Ranking mutants of a minibinder against a cold-shock protein

The target was a cold-shock protein from Bifidobacteriaceae.

Target sequence: MPSGRVRWFDAKKGFGFIESDDGHDVFLPQTALPKDTRDVRKGAKVEYSVIDGSKGPVAMDVTFVKSAPSLVKATRPKPDDMSAIVEDLIKLLDSAGNQLRRHRYPSASDSKKLATLLRAVADNFDVQE

Starting binder sequence: GKAALRAEYRRRLKSFGKVQDRLASLIEQIAAGERDGISERAMDRLLAAMDAANQEYDRLGQVLMAIRRRIAE

Predicted starting complex, target first:
């Protein structure tokens, strides 16, 4: 089943877009969302059916892939351990910032490591019950 | 047969393309209306049209999905 993340969704306008895992934009009408969807978070992980329309791919029967916020909460590092992780992240970001000021991006490998860590840290903070 | 189902799928996909065109047009009109500061009443009409287009999108999309499932059987 195709998957991606919500790039943005505007409930007043009734549509938005999904960034597929392949990097393509997929149209997301409000009617493709689950019944009673109230709030669509930017970056929410989704699975969907796709129709390859003549004017581009469109999403149908969208479901939110729960990253299991309660599972993430149950497996969260303790606050002391999370504090150490956050300090390490600050050091990595400072190093990346220094490289950017010298007109360089970190290597592709280091950039991927940083992105992975940022996502993991974000998941541990973005927990709801 | 499956040849008939595939032909029906292609015909319905053409109709779906027209809904995609209408959605694209409405998206542009809503964006332009925001830039130009159109009246609340005028914007509400565009949003109502968008809602109607979304409903037609859903109806045709579900028909297409049903045909595709029958072809896969």
């Amino acid at each position: 089943m195709p998957s991606g993340r919500v790039r943005w969704f505007d409930a007043k306008k009734g549509f938005g877009f999904i960034e597929s895992d392949d990097g393509h934009d997929v149209f997301l009408p409000q009617t493709a969302l689950p019944k009673d969807t109230r709030d669509v978070r930017k970056g929410a992980k989704v699975e969907y059916s796709v129709i390859d329309g003549s004017k581009g791919p469109v999403a149908m029967d969208v479901t939110f892939v729960k990253s299991a916020p309660s599972l993430v909460k149950a497996t969260r590092p303790k606050p002391d351990d999370m504090s150490a992780i956050v300090e390490d992240l600050i050091k990595l970001l400072d190093s990346a910032g220094n490289q950017l000021r010298r007109h360089r991006y970190p290597s592709a490998s280091d950039s991927k490591k940083l992105a992975t860590l940022l996502r993991a840290v974000a998941d541990n903070f973005d927990v709801q019950e | 047969g499956k040849a008939a189902l595939r032909a029906e799928y292609r015909r319905r996909l053409k109709s779906f393309g027209k809904v995609q065109d209408r959605l694209a047009s409405l998206i542009e009109q809503i964006a332009a209306g925001e830039r130009d500061g159109i009246s609340e009443r005028a914007m509400d009409r565009l949003l109502a049209a968008m809602d109607a287009a979304n409903q037609e999108y859903d109806r045709l999309g579900q028909v297409l999905m049903a045909i595709r499932r029958r072809i896969a059987e």

All structures and effects on binding were predicted by computation, and none was measured.

The starting binder served as the first reference. The mutation Q20S changed a helix 1 glutamine that lay against target G53 and K55 and hydrogen bonded to the backbone of target S54, K55 and G56. The complex bearing Q20S was predicted to be far looser than the reference complex. The mutant could not be placed reliably on the target, probably because serine is too short to reach that loop's backbone.

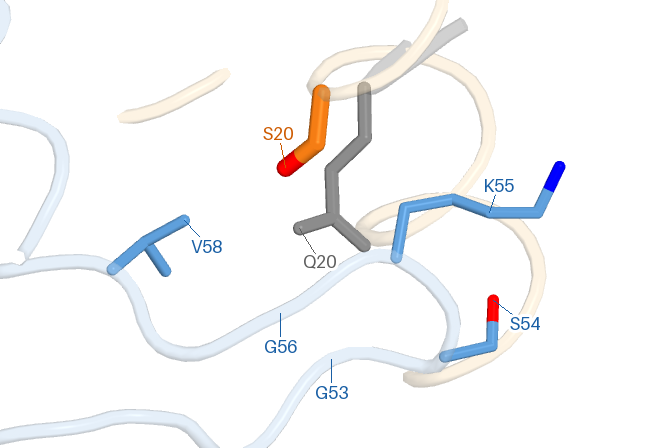
Q20S laid onto the reference pose near target G53 to G56 and V58, with the old side chain gray, the new one orange and target residues blue. Each close-up shows one of several predicted models, with close polar atoms joined by dashes; the discussion ignores those that don't recur across predictions.

Q20Y replaced the same loop-binding glutamine with tyrosine. Versus the reference, this mutant was predicted to be much the weaker binder. It had no dependable binding mode. Tyrosine has ample length, but its rigid ring and hydroxyl presumably cannot reproduce the hydrogen bonds of an amide.

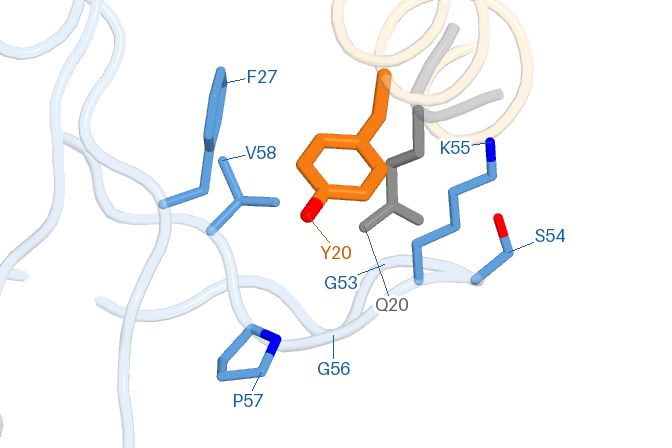
Q20Y with target F27 and G53 to V58.

R12K and I27E were made together in helix 1. Binder R12 had no lasting target contact, while I27 rested on target F15 and F27. Judged against the reference, the mutant's modelled hold was far looser. Its position was uncertain. A charge placed against two aromatic rings is the likelier cause, although the mutations were not separated.

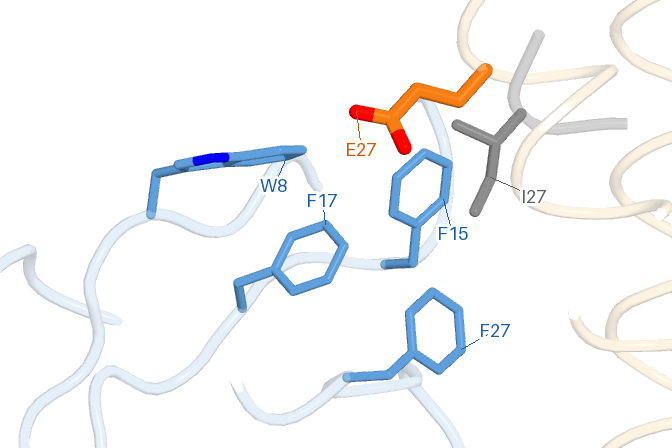
Binder I27E with target W8, F15, F17 and F27.

M65L altered a helix 2 methionine that touched S49, I51 and M60 on the target's strands. Once M65L was made, the predicted interaction was greatly strengthened, and this mutant became the reference. Leucine touched the same residues, while binder Y57 lost its contact with target M60 and its hydrogen bond to the backbone of target A59. The contacts do not explain the gain, though leucine, being less flexible, may cost less to hold in place.

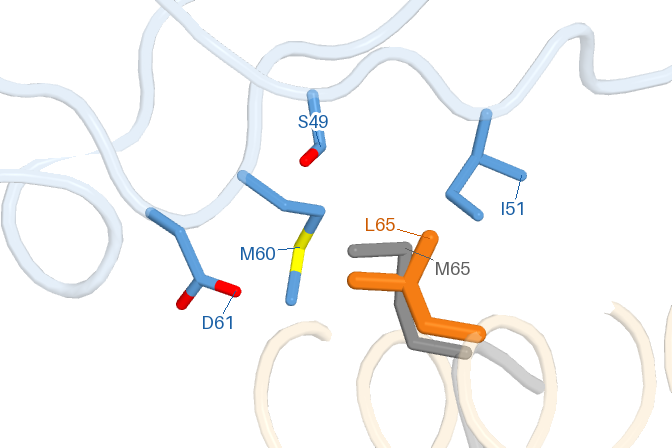
M65L with target S49, I51, M60 and D61.

With L65 carried forward, E34D was paired with L47F. Binder E34 in helix 1 formed a salt bridge with target K13, and binder L47 in helix 2 leaned on target K12 and K13. The pair was expected to weaken the complex severely. No trustworthy arrangement emerged. The shorter aspartate may have fallen short of the lysine, but a contribution from phenylalanine cannot be excluded.

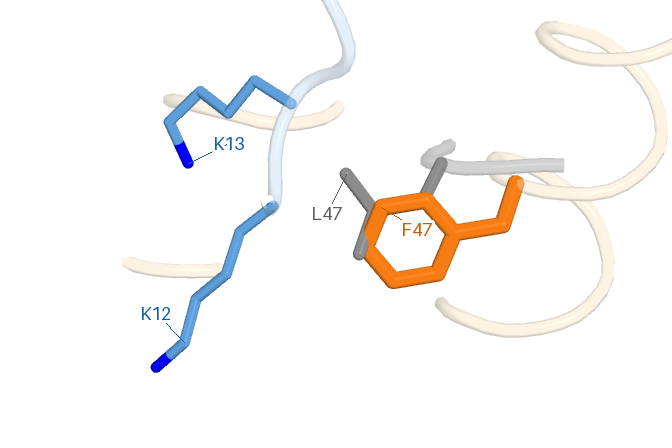
L47F with target K12 and K13.

G17Y and L64F put an aromatic ring on each helix. Binder G17 only grazed target S54 and K55, and L64 sat against target I51. This mutant was computed to be a much weaker binder than the reference. Its contacts could not be assigned with confidence. Either larger side chain might have crowded the target.

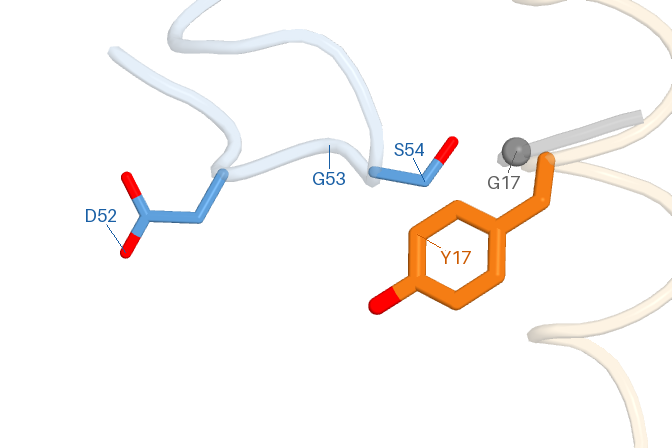
G17Y with target D52, G53 and S54.

D21Q replaced the helix 1 aspartate that formed a salt bridge with target K55. The resulting complex was predicted to be far looser than that of the reference. The binder had no well-defined placement. Glutamine can hydrogen bond but is neutral, which suggests that the negative charge mattered here.

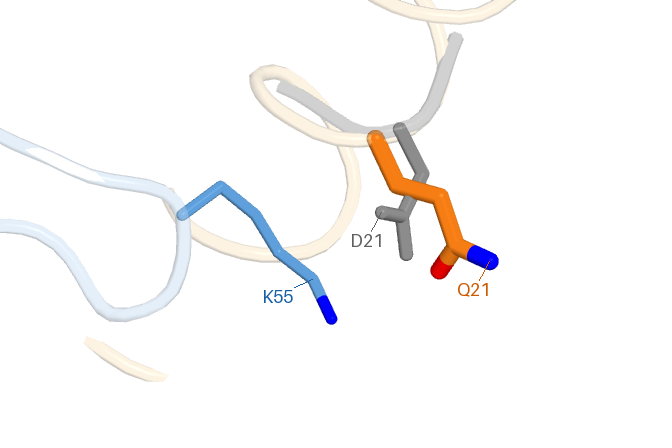
D21Q with target K55.

E34Y put tyrosine in place of the binder glutamate paired with target K13. Versus the reference, the mutant was modelled as the weaker binder by a wide margin. No reliable complex was obtained. Tyrosine cannot form a salt bridge, so this result and the earlier one involving E34D both fit a need for an acid with enough reach.

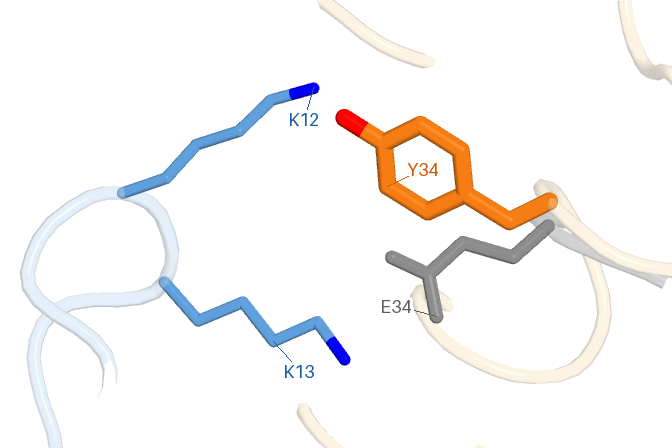
E34Y laid onto the reference pose, with target K12 and K13.

L13F was combined with Q20R in helix 1. Binder L13 brushed target I51, D52 and G53, while Q20 bonded to the target backbone from S54 to G56. Judged against the reference, the predicted grip was far looser. The docking was uncertain. Arginine probably disrupted the hydrogen bonds and brought a positive charge near target K55, although L13F may also have contributed.

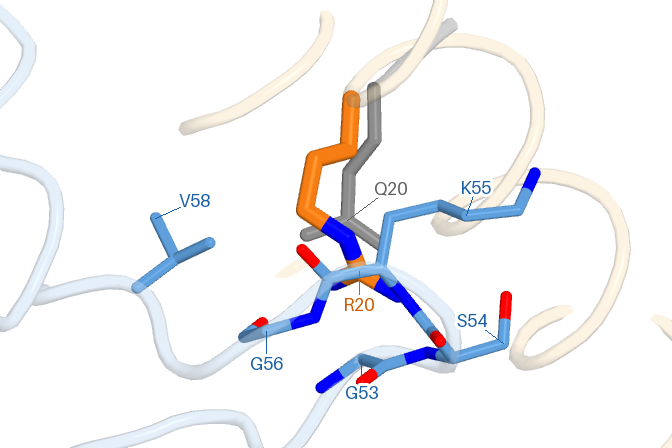
Q20R laid onto the reference pose, with target G53 to G56 and V58.

Y9I changed a helix 1 tyrosine that made only glancing contact with target I51. With Y9I in place, the computed interaction was badly undermined. The mutant had no convincing placement. So slight a contact does not explain the loss; the tyrosine perhaps supported the binder's own fold.

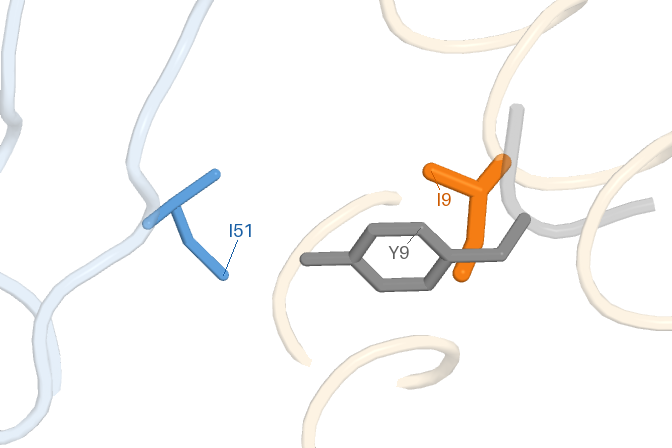
Y9I laid onto the reference pose, with target I51.

A66S and R68E were made in helix 2. Binder A66 had no consistent target contact, and R68 hydrogen bonded to the backbone of target V50. Together they were expected to weaken the complex greatly. Neither new residue kept in touch with the target. Glutamate cannot donate a hydrogen bond to a backbone carbonyl as arginine can, making R68E the likelier cause, though it was not tested alone.

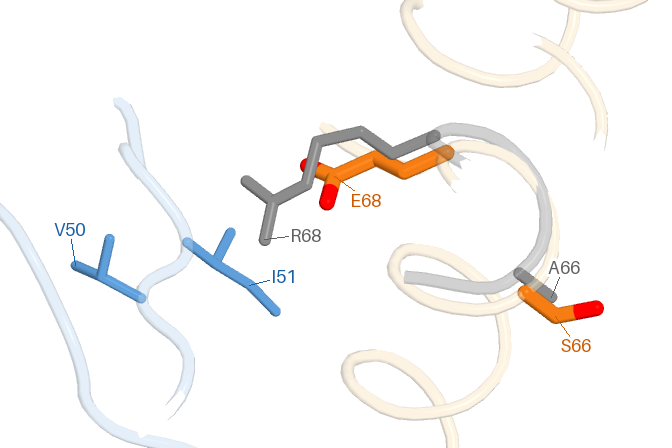
R68E and A66S with target V50 and I51.

Q20L and L64H changed the binder's loop-binding glutamine and the leucine lying on target I51. This mutant was predicted to bind far more weakly than the reference. Its binding mode was unresolved. Either mutation could be responsible, since a leucine side chain cannot hydrogen bond and histidine brings polarity to a hydrophobic contact.

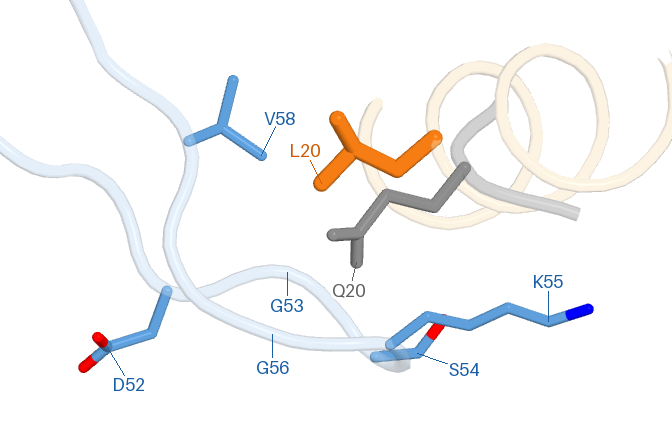
Q20L with target D52 to G56 and V58.

I27Y was made alongside Y57F. Binder I27 touched target F15 and F27, and binder Y57 in helix 2 touched target F27, P29 and V58. The modelled complex was much looser than with the reference. Binder F57 kept the tyrosine's contacts, but Y27 retained only target F15. Binder E34 gained a salt bridge with target K12, while binder Q20 lost its contact with target G53 and its bonds to target S54 and G56. The bulkier residue at 27 may have shifted the binder away from that loop, although neither mutation was isolated.

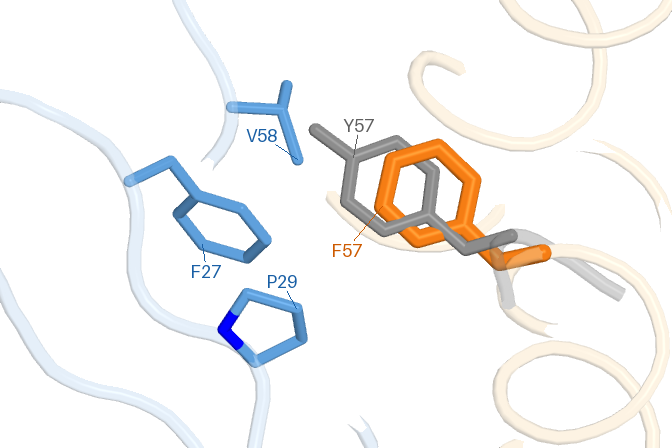
Y57F with target F27, P29 and V58.

L23I was made alongside Y57L. Binder L23 in helix 1 lay on target F27, which binder Y57 also touched along with target P29 and V58. Versus the reference, this mutant was predicted to be much the stronger binder, and it became the new reference. Binder I23 stayed on target F27, L57 touched target F27 and V58 but not P29, and binder Q20 gained a contact with target V58. The aliphatic pair may have let the helices settle more snugly onto the target, but neither mutation can be credited alone.

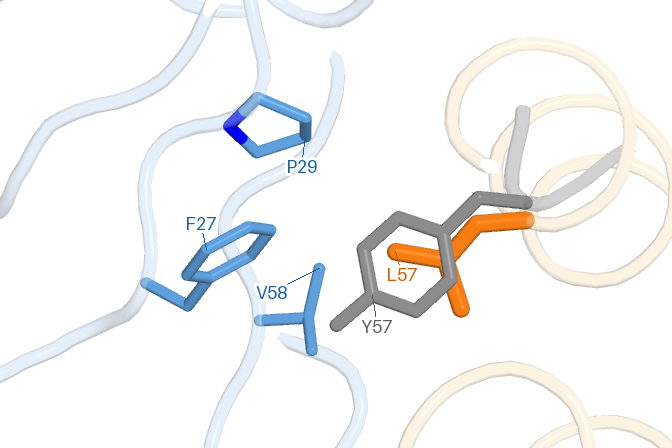
Y57L with target F27, P29 and V58.

On the binder now carrying I23, L57 and L65, L47Y replaced the leucine beside target K12 and K13. Judged against the reference, its predicted hold was neither appreciably firmer nor looser, and the mutation was not kept. Tyrosine touched the same lysines, whose flexible side chains can probably accommodate either shape.

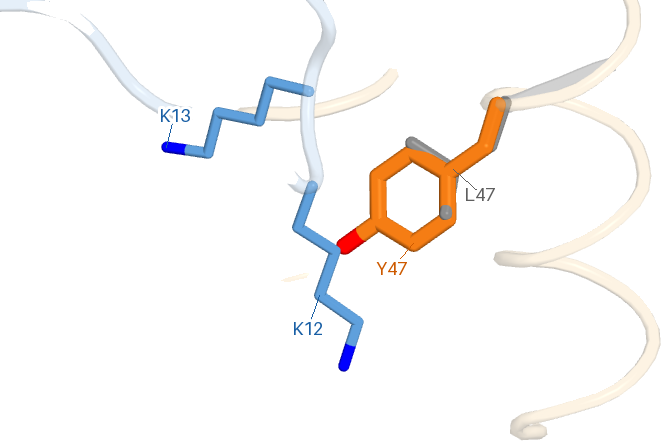
L47Y with target K12 and K13.

L47Y was then paired with Q55T, changing both that lysine-facing leucine and a helix 2 glutamine that only skimmed target T31. Once both were made, the computed interaction remained about as strong, so the reference stood. Binder Y47 again lay on the lysines and T55 hardly reached target T31, suggesting that little had changed at the interface.

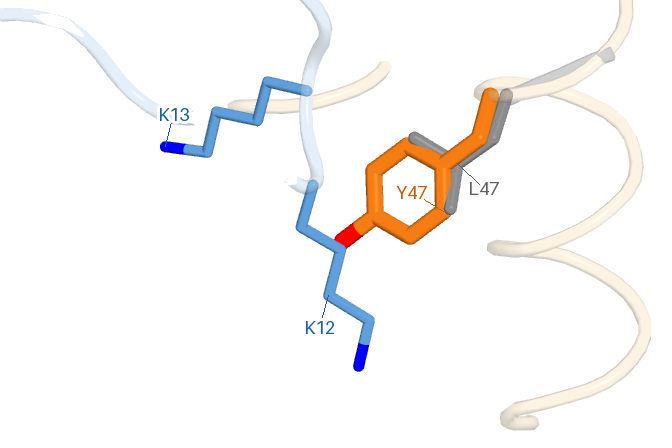
L47Y in the double mutant, with target K12 and K13.

Q20R was combined with N54I. Binder Q20 bonded to the target backbone from S54 to G56, while binder N54 in helix 2 hydrogen bonded to the backbone of target G14, touched target P29 and bonded through its own backbone to target T31. The pair was expected to weaken the complex sharply. No credible placement was found. Lost amide hydrogen bonds at either position could account for this.

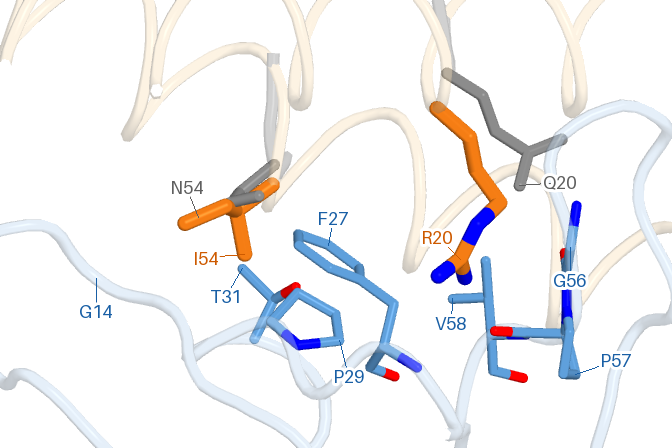
Q20R and N54I laid onto the reference pose, with target G14, F27, P29, T31 and G56 to V58.

The best design overall carried L23I, Y57L and M65L. It had a confidently modelled interface and was predicted to bind far better than the starting binder.

Its sequence: GKAALRAEYRRRLKSFGKVQDRIASLIEQIAAGERDGISERAMDRLLAAMDAANQELDRLGQVLLAIRRRIAE

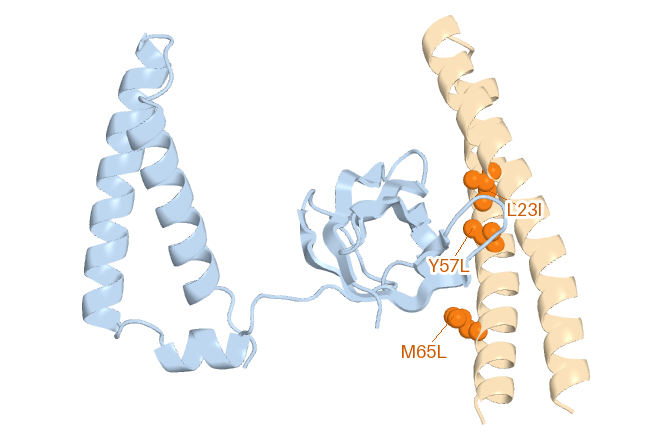
The whole final complex, with the target pale blue, the binder pale orange and the side chains changed by L23I, Y57L and M65L as orange spheres.

The predictions favor a binder that covers this target's hydrophobic strands mainly with medium-sized aliphatic side chains: I23 and L57 on target F27, I27 on target F15, and L64 and L65 around target I51. Binder F16 and M50 add to this surface but were not varied. Around it, the predictions favor polar residues of suitable reach and charge: glutamine at 20 for the target backbone from S54 to G56, aspartate at 21 for target K55, and glutamate at 34 for target K13. Double mutants also suggest keeping binder N54 and R68 for their bonds to the target backbone, and binder Y9 was preferred to isoleucine despite its slight contact.

Binder position 47 accepted leucine or tyrosine. The predictions argue against replacing Q20 or removing either salt bridge and, less directly, against charge or extra bulk at binder position 27 and rings at 17 or 64.